# Nanobody variants against a Flavobacteriaceae DNA repair protein

Target, a DNA repair protein from Flavobacteriaceae: MKNLLKYKEYLGTVSFSDEDQCLYGKLIGIDDLVSYESDSVSGLKKAFEDAVEDYLETCKSLNKNPLKSYRGVFNIRTTPEKHETLAIMAQKNGLKLNQLVNKAFEEFIQKAAVTEGFLD

Starting nanobody, numbered sequentially along the chain: EVQLVESGGGLVQPGGSLTLSCAASGFTDSSRWTAWYRQAPGKKRELVAYIMRGGPADYMDSVKGRFTISRDNAKNSVYLQMNSLRAEDTAVYYCAKARKYAISSYGSSNYYWGQGTLVTVSS

Backbone model:
């Protein structure tokens, strides 16, 4: 979360290359690759914003909806014991397993924001 | 005046390897990105891998672990080592150099483009 650029609905990283003597970064949260670079902080912000605008314009010209990598679906492998416990808890509370798990995610995210340890 | 010349394409069996080369000449612009794109018949051109002059590099997901992009600045050359080749890797491979400070999956007509080298993966 920290040290990210934001423009419209896109996030971009900030990195330093000693070998190139420049700043660079890439968009995150999209399936496509988009990277940018500059010799200065203000130049990097502009390169990032221009890269977002170029990406959006290119998607439009190709009749492609800009995609996000974080679509809300992923797979988790856990223990049979945790799986059974969560399934029973969901049933007892009148919830589908996904609903229960998302409640747990919300609580964890809220707790991590207070401690900042997991969001750094 | 400015040129990108690809070489190293050919016919290879699945599981095989090829090394593509891109020799650059005549460049004076400040863009740091050099990339390999590919275009299979009936498909959009897609970014395969890119590298900065100093070495930061990235790859499309389907080639990570199989392809390696590298450079030799003394020879003004960029290479794509392709291992564990699959039929879906069959395409014309293009070397490109961005004219802007940014590079993306689809590229732009205003990049500098080579003429391409054909890679065919077939049993």
């Amino acid at each position: 979360m920290k040290n990210l650029l934001k423009y419209k609905e896109y996030l971009g990283t900030v990195s330093f290359s000693d070998e190139d003597q420049c700043l660079y970064g890439k968009l995150i949260g999209i399936d496509d690759l988009v990277s940018y670079e500059s010799d200065s902080v203000s130049g990097l912000k502009k390169a990032f914003e221009d890269a977002v605008e170029d990406y959006l314009e290119t998607c439009k010209s190709l009749n492609k909806n800009p995609l996000k990598s974080y679509r809300g679906v992923f797979n988790i492998r856990t223990t049979p014991e945790k799986h059974e416990t969560l399934a029973i808890m969901a049933q007892k509370n009148g919830l589908k397993l996904n609903q229960l798990v998302n409640k747990a995610f919300e609580e964890f995210i809220q707790k991590a924001a207070v401690t900042e340890g997991f969001l750094d | 005046e400015v040129q990108l010349v690809e070489s190293g394409g050919g016919l290879v069996q699945p599981g095989g390897s090829l090394t593509l080369s891109c020799a650059a000449s005549g460049f004076t612009d400040s863009s740091r990105w050099t990339a390999w794109y590919r275009q299979a018949p009936g498909k959009k051109r897609e970014l395969v891998a890119y590298i900065m002059r100093g070495g930061p590099a990235d790859y499309m997901d389907s080639v990570k672990g199989r392809f390696t992009i590298s450079r030799d600045n003394a020879k003004n050359s960029v290479y794509l080592q392709m291992n564990s080749l699959r039929a879906e890797d069959t395409a014309v491979y293009y070397c490109a150099k961005a004219r802007k400070y940014a590079i993306s999956s689809y590229g732009s007509s205003n990049y500098y483009w080579g003429q391409g080298t054909l890679v065919t993966v077939s049993s």

All structures and binding outcomes described here were computed, and none was measured.

## 1. S105→K

In the starting design, which served as the first baseline, S105 of CDR3 rested against target D32 and hydrogen-bonded to the backbone of target L33 through both its backbone and its hydroxyl. Binding under S105→K was predicted to be impaired, and the edit was dropped.

The variant could not be placed reliably on the target. A long lysine probably did not fit where the small serine had approached the target backbone, even with an aspartate nearby.

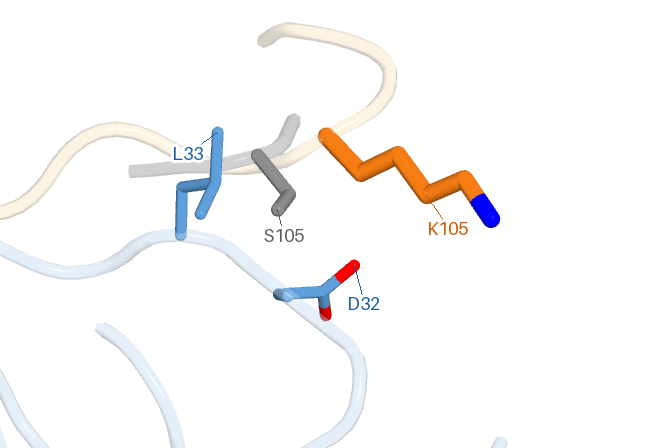
S105→K beside target D32 and L33, with the old side chain in gray, the new one in orange and target residues in blue. Each close-up shows one of several predicted models, with close polar atoms joined by dashes; the text follows the consensus of the predictions, so the two can differ.

## 2. R32→N + D58→Y + I103→S

Binder R32 (CDR1) lay against target C22 and formed salt bridges with target E37 and D39. Binder D58 (CDR2) paired with target K26, and I103 (CDR3) shared a backbone hydrogen bond with target S35. The variant was predicted to bind less tightly than the baseline and was set aside.

Its position on the target was uncertain. Losing the charge pairs or the isoleucine's hydrophobic bulk could each have contributed.

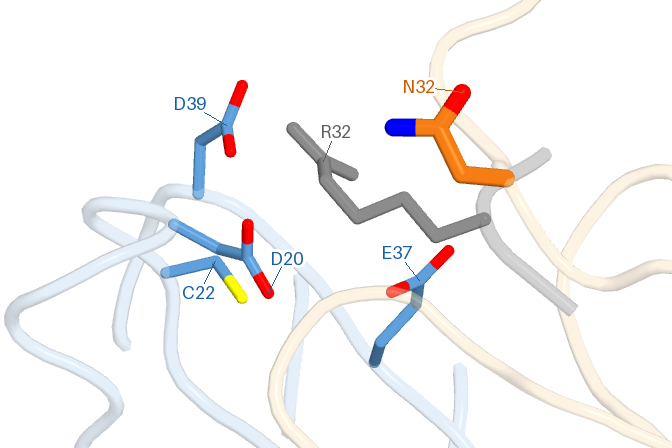
R32→N with target D20, C22, E37 and D39.

## 3. W33→A + G54→S + Y101→D

Binder W33 (CDR1) covered the target strand at S35, Y36 and E37. The backbone of G54 (CDR2) bonded to target D20, and Y101 (CDR3) leaned on target E37 and paired with its backbone. The variant came out near parity in predicted affinity, so the baseline stood.

A33 only grazed target E37, while D101 kept the backbone bond but brought a like charge close to that glutamate. Binder K100 lost its salt bridge to target D54. CDR2 may have compensated: the backbones of R53 and S54 now bonded to target E37, and M52 moved onto target S35 and Y36.

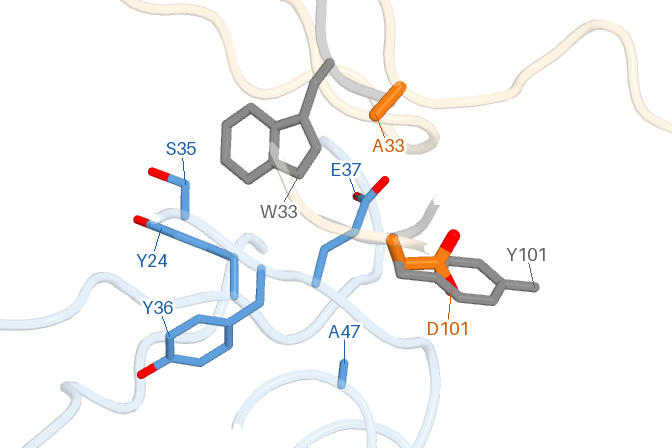
Y101→D and W33→A with target Y24, S35, Y36, E37 and A47.

## 4. A102→Y + S104→N

In CDR3, A102 sat between Y36 on the target's strand and A51 on its helix, while S104 touched target V34. A102→Y + S104→N was predicted to be strongly beneficial for binding, and the variant became the baseline.

The binder shifted. Y102 only brushed target D54, N104 had no stable partner, and binder M52 replaced W33 against target S35 and Y36. These contacts did not explain so large a gain, and the comparison did not separate the two edits.

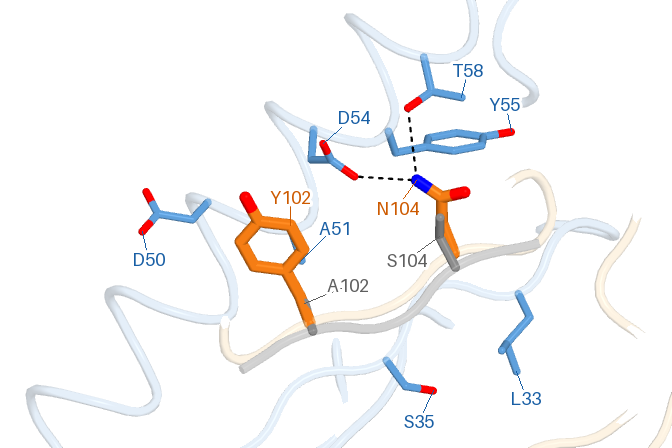
A102→Y and S104→N with target L33, S35, D50, A51, D54, Y55 and T58.

## 5. Y101→H + Y102→K + N104→Y

In the new baseline, binder Y101 lightly touched target S35, Y36 and A47, Y102 skimmed target D54, and N104 made no lasting contact. Predicted binding under these three edits was severely impaired, and none was kept.

The binder moved again. H101 paired with the backbone of target E37, K102 formed a salt bridge with target D54, and Y104 hydrogen-bonded to the same aspartate. These plausible contacts did not account for the loss, although removing the aromatic ring at 102 was one possible cause.

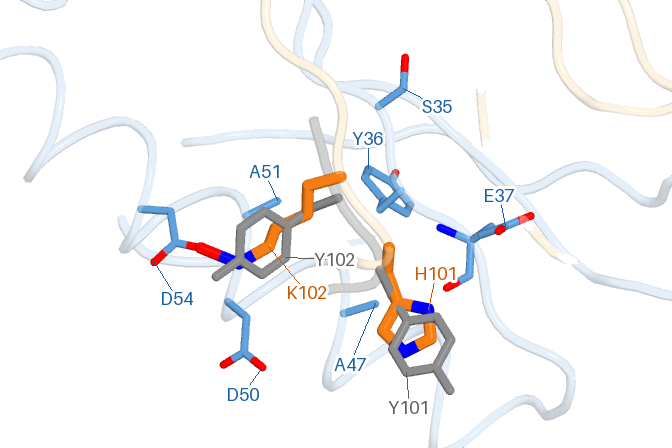
Y102→K and Y101→H with target S35, Y36, E37, A47, D50, A51 and D54.

## 6. Y101→P

Binder Y101, with its glancing contacts to target S35, Y36 and A47, was changed alone. The Y101→P variant was predicted to bind more tightly than the baseline and replaced it.

P101 formed a backbone hydrogen bond with target E37 and nestled against target E37 and A47. Binder R32 regained target C22 and its salt bridge to E37, while binder M52 left that stretch of strand. Proline restricts the backbone but can still accept a hydrogen bond at its carbonyl, so it may have held CDR3 in a shape suited to strand pairing.

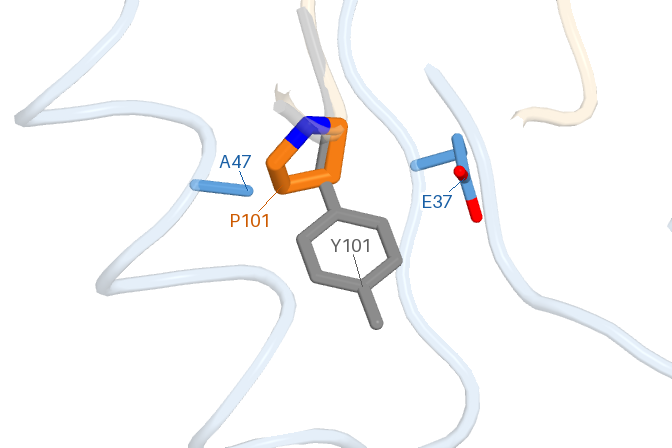
Y101→P with target E37 and A47.

## 7. G54→S + N104→S

Binder G54 bonded through its backbone to target D20, and N104 by now touched target V34 and hydrogen-bonded to target D54. G54→S + N104→S left predicted affinity about level, and the baseline was retained.

S54 added a side-chain hydrogen bond to target D20, while S104 kept target V34 but lost D54. Unless these changes offset each other, N104 mattered little, which pointed to Y102 as the likelier source of the gain in variant 4.

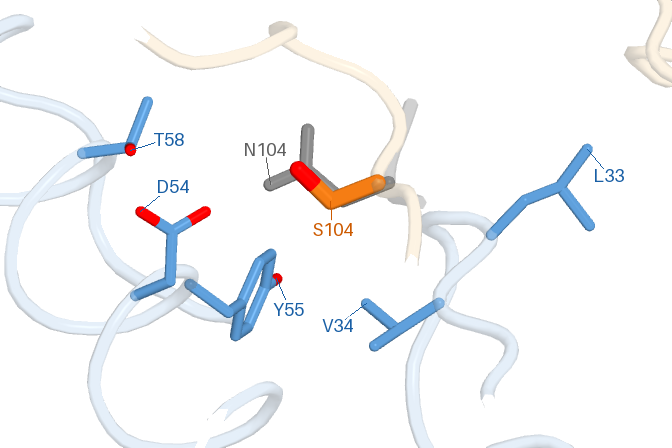
N104→S with target L33, V34, D54, Y55 and T58.

## 8. D29→F + M52→L + G107→S

Binder D29 (CDR1) had no consistent target contact, M52 (CDR2) lay on target D20 and Y24, and G107 (CDR3) just reached target T58. Together the edits were predicted to be beneficial, and all three entered the baseline.

L52 settled against target C22, Y24 and E37. Nearby, binder Y50 gained packing against target S35, as did binder P56 against target S17. F29 and S107 engaged the target no more than their predecessors had. A better fit of branched leucine on the target's sheet was a reasonable explanation, but that edit was not tested alone.

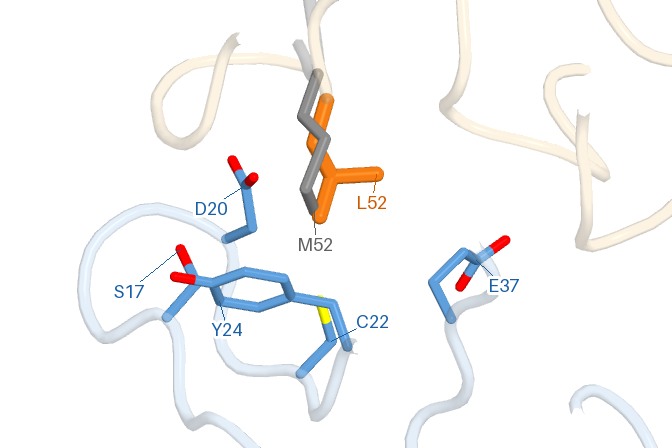
M52→L with target S17, D20, C22, Y24 and E37.

## 9. Y102→K

In this baseline, binder Y102 spanned Y36 on the target's strand and D50, A51 and D54 on its helix. Modelled binding under Y102→K was greatly impaired, so tyrosine stayed.

No dependable arrangement of the complex emerged. As in variant 5, lysine fared poorly despite the neighbouring acids, suggesting that a broad ring between strand and helix was worth more than a complementary charge.

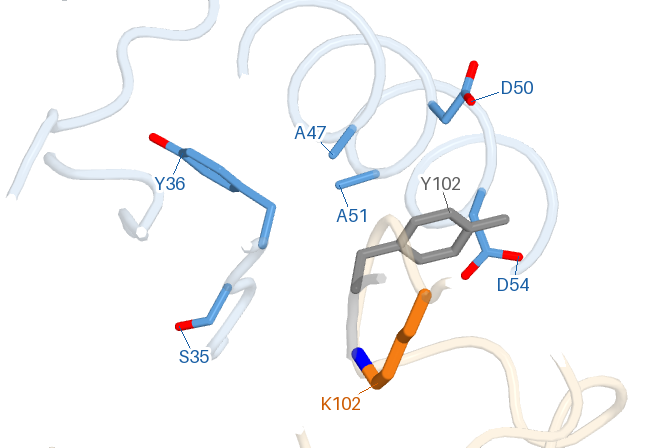
Y102→K, laid onto the earlier design's pose, with target S35, Y36, A47, D50, A51 and D54.

## 10. R32→K

Binder R32 hydrogen-bonded to the backbone of target D20, touched target C22 and formed a salt bridge with target E37. The R32→K variant was expected to bind about as tightly as the baseline and was not adopted.

K32 made only faint contact with target E37, but binder R53 picked up a bond to the backbone of target D20. That substitute bond, along with the retained positive charge near an acidic patch, may have covered the loss.

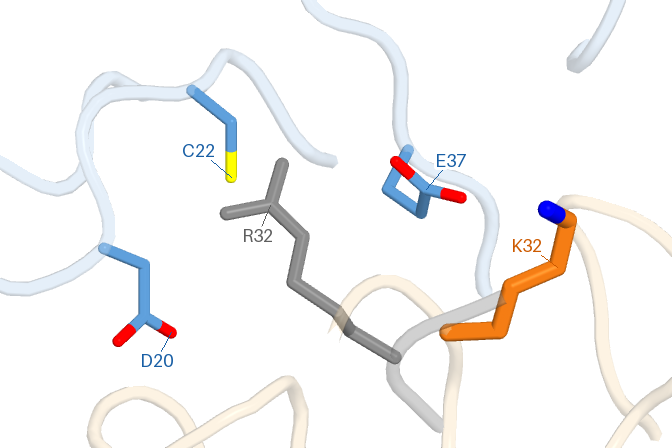
R32→K with target D20, C22 and E37.

## 11. G55→A + I103→L + Y106→F

Binder G55 (CDR2) skirted target S17, E19 and D20, and I103 paired with the backbone of target S35. Y106 (CDR3) lay among target D32, Y55, T58, L62 and K64, hydrogen-bonding to D32. The result was a large loss of predicted affinity, and the baseline stood.

A55 touched target Y24, and L103 kept its backbone bond while reaching target L33. F106 stayed against the helix but lacked the hydroxyl to bond with target D32. Binder Y50 also lost its hold on target S35. The missing hydrogen bonds could have mattered, as could the altered shape at 55 or 103.

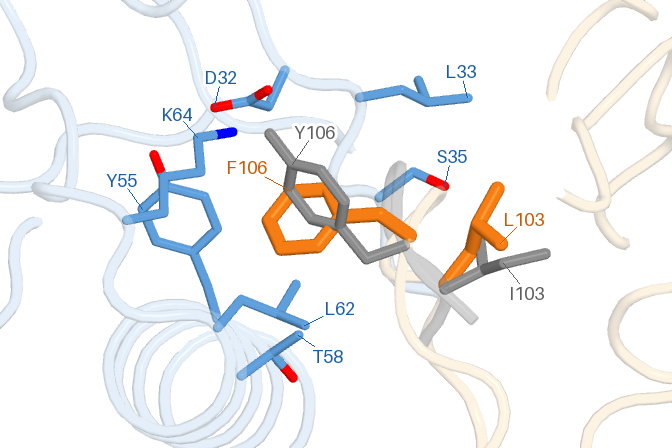
Y106→F and I103→L with target D32, L33, S35, Y55, T58, L62 and K64.

## 12. Y102→R + Y106→H

Both binder tyrosines lay along the target helix, Y102 near D50, A51 and D54, and Y106 near Y55, T58 and L62. Y102→R + Y106→H was predicted to be highly detrimental and was discarded.

The binder shifted, leaving R102 in loose contact around target E37, K46 and A47. H106 touched target D54, Y55 and T58 but no longer bonded to D32, and binder W33 and Y50 lost contacts with target S35. Replacing both tyrosines seemed to unsettle the interface well beyond CDR3.

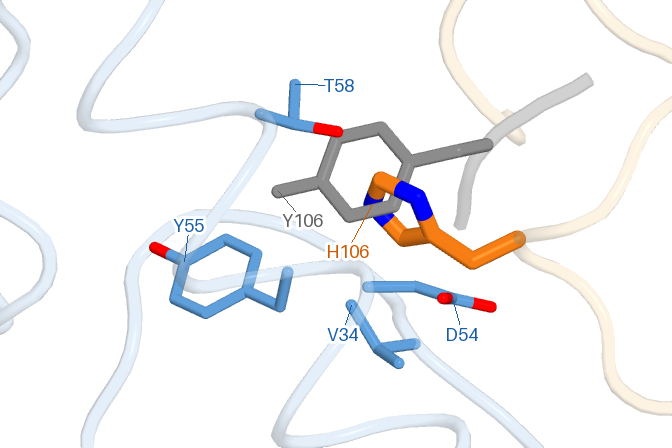
Y106→H, with the old binder laid onto the new pose, beside target V34, D54, Y55 and T58.

## 13. S30→Y + R32→N

In CDR1, S30 grazed target E37, while R32 engaged target D20, C22 and E37. Binding under S30→Y + R32→N was computed to be impaired, and neither edit was kept.

Y30 found no regular partner, and N32 scarcely reached target E37. Lysine at 32 had lost the same contacts without a clear penalty, so the positive charge may have been what counted, though a cost from Y30 could not be excluded.

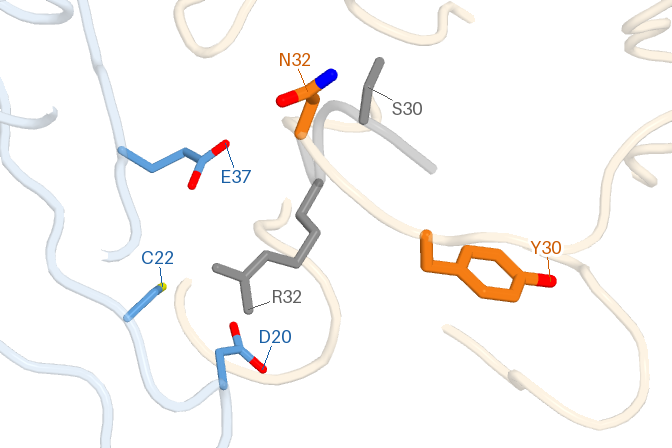
R32→N and S30→Y with target D20, C22 and E37.

## 14. P101→Y + Y106→L + N110→K

In CDR3, P101 sat against target E37 and A47, Y106 linked target D32 to the helix, and N110 hydrogen-bonded to target D54. This variant was predicted to bind less tightly than the baseline, which remained in place.

Y101 kept the backbone bond to target E37 but no longer packed against A47. L106 retained only target D32 and Y55, without a hydrogen bond. K110 gained a salt bridge to target D54, while binder R32 lost its own to target E37. Undoing the proline favored in variant 6 and shrinking residue 106 probably both contributed.

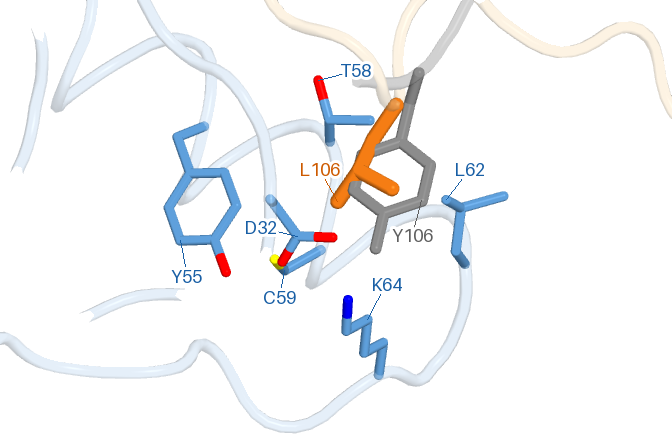
Y106→L with target D32, Y55, T58, C59, L62 and K64.

## 15. W33→A + G54→S + Y106→L

Binder W33 lay across target S35, Y36 and E37, G54 bonded to target D20, and Y106 reached from target D32 to L62 and K64. Predicted affinity fell with these edits, and they were dropped.

A33 hardly met the target, S54 made a backbone bond to target E37, and L106 again lost target T58, L62 and K64 along with the bond to D32. The first two edits had been tolerated in variant 3, which made Y106→L the main suspect, although that was in a different background.

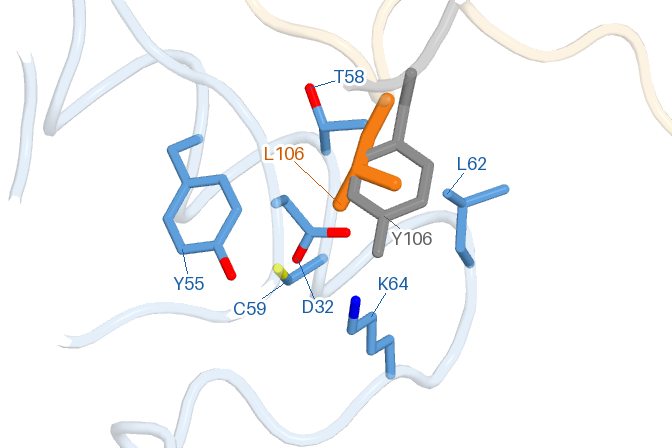
Y106→L beside target D32, Y55, T58, C59, L62 and K64.

## 16. R53→K + P56→Q

In CDR2, R53 made marginal contact with target D20, and P56 rested on target S17 and Y24. R53→K + P56→Q was predicted to be detrimental relative to the baseline and was not carried forward.

K53 pressed against target D20, but Q56 held no stable contact, and binder L52 came away from target C22. Since the charge at 53 was conserved, losing the proline ring against target Y24 seemed the likelier cause.

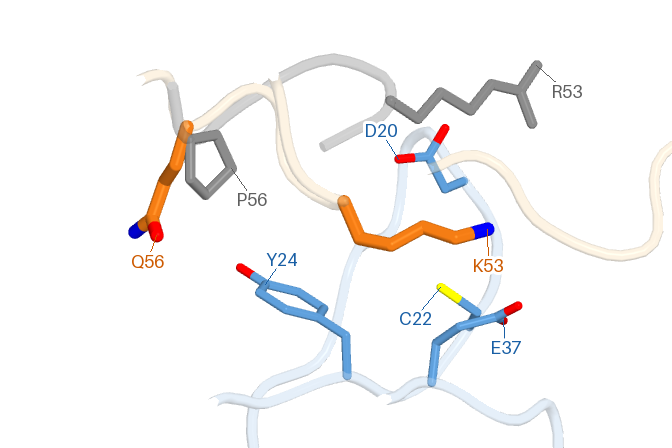
R53→K and P56→Q, with the old binder laid onto the new pose, beside target D20, C22, Y24 and E37.

## 17. I103→N

Binder I103 contacted the target through a backbone hydrogen bond with S35. Binding under I103→N was predicted to be sharply impaired, so isoleucine stayed.

N103 kept that bond and added a side-chain bond to target S35, so the contacts did not explain the outcome. Isoleucine is β-branched and favors an extended backbone, and it may have braced CDR3 for strand pairing. The losses in the variants carrying serine or leucine here were consistent with that reading.

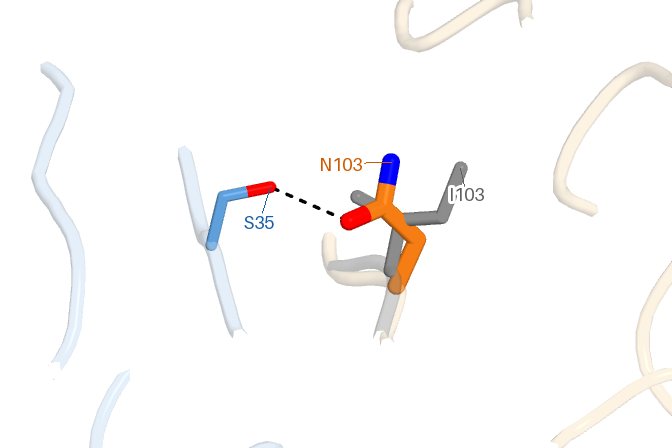
I103→N with target S35.

## 18. R32→Y + P56→A

Binder R32 contacted target D20 and C22 and paired with target E37, while P56 lay against target S17 and Y24. The variant was predicted to bind far less tightly than the baseline and was rejected.

Y32 made no persistent contact, and A56 merely brushed target D20. Binder L52 lost target C22 and E37, and P101 lost target A47. Removing the charge and the proline together probably loosened this side of the interface, in line with variants 13 and 16.

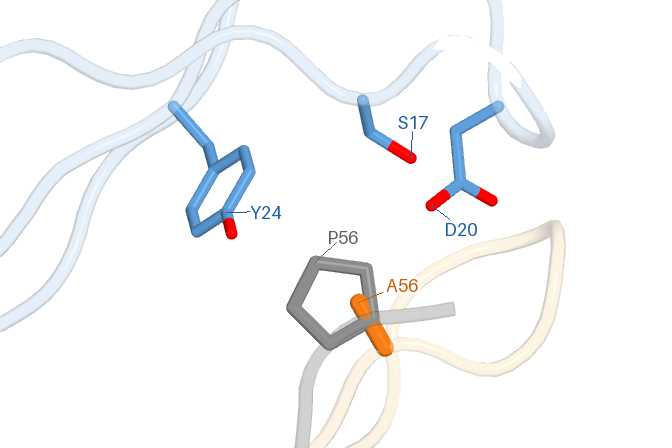
P56→A with target S17, D20 and Y24.

## The best design and what the predictions favored

Variant 8 was the best design overall and was predicted to bind far better than the start. It carried D29→F + M52→L + Y101→P + A102→Y + S104→N + G107→S.

Final sequence: EVQLVESGGGLVQPGGSLTLSCAASGFTFSSRWTAWYRQAPGKKRELVAYILRGGPADYMDSVKGRFTISRDNAKNSVYLQMNSLRAEDTAVYYCAKARKPYINSYSSSNYYWGQGTLVTVSS

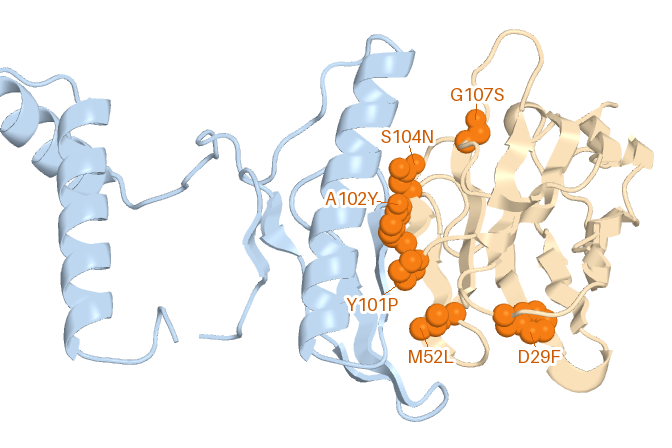
The whole final complex, with the target in pale blue, the binder in pale orange and side chains that differ from the start as orange spheres.

The predictions favored a CDR3 that ran along the target's L33 to E37 segment, with binder positions 101, 103 and 105 pairing backbone to backbone. Proline at 101, isoleucine at 103 and a small serine at 105 each did better than the alternative in a single-edit comparison. Tyrosines at 102 and 106 were favored against the target helix, with Y106 also bonding to target D32, although 106 was only ever changed alongside other positions.

On the target's sheet, the preferred binder had a positive residue at 32 near target E37 and compact nonpolar residues, L52 and P56, against target Y24. These preferences rested mostly on combined edits. Binder W33, L47, Y50 and D58 completed the surface, though none was tested alone, and positions 54 and 104 appeared to tolerate serine.

The predictions argued against lysine at 102 or 105, a polar replacement at 103, and removing the charge at 32, the proline at 56 or the tyrosine at 106. Although the target site was acidic, an added salt bridge or hydrogen bond did not make up for lost aromatic packing or for the residues that appeared to shape CDR3.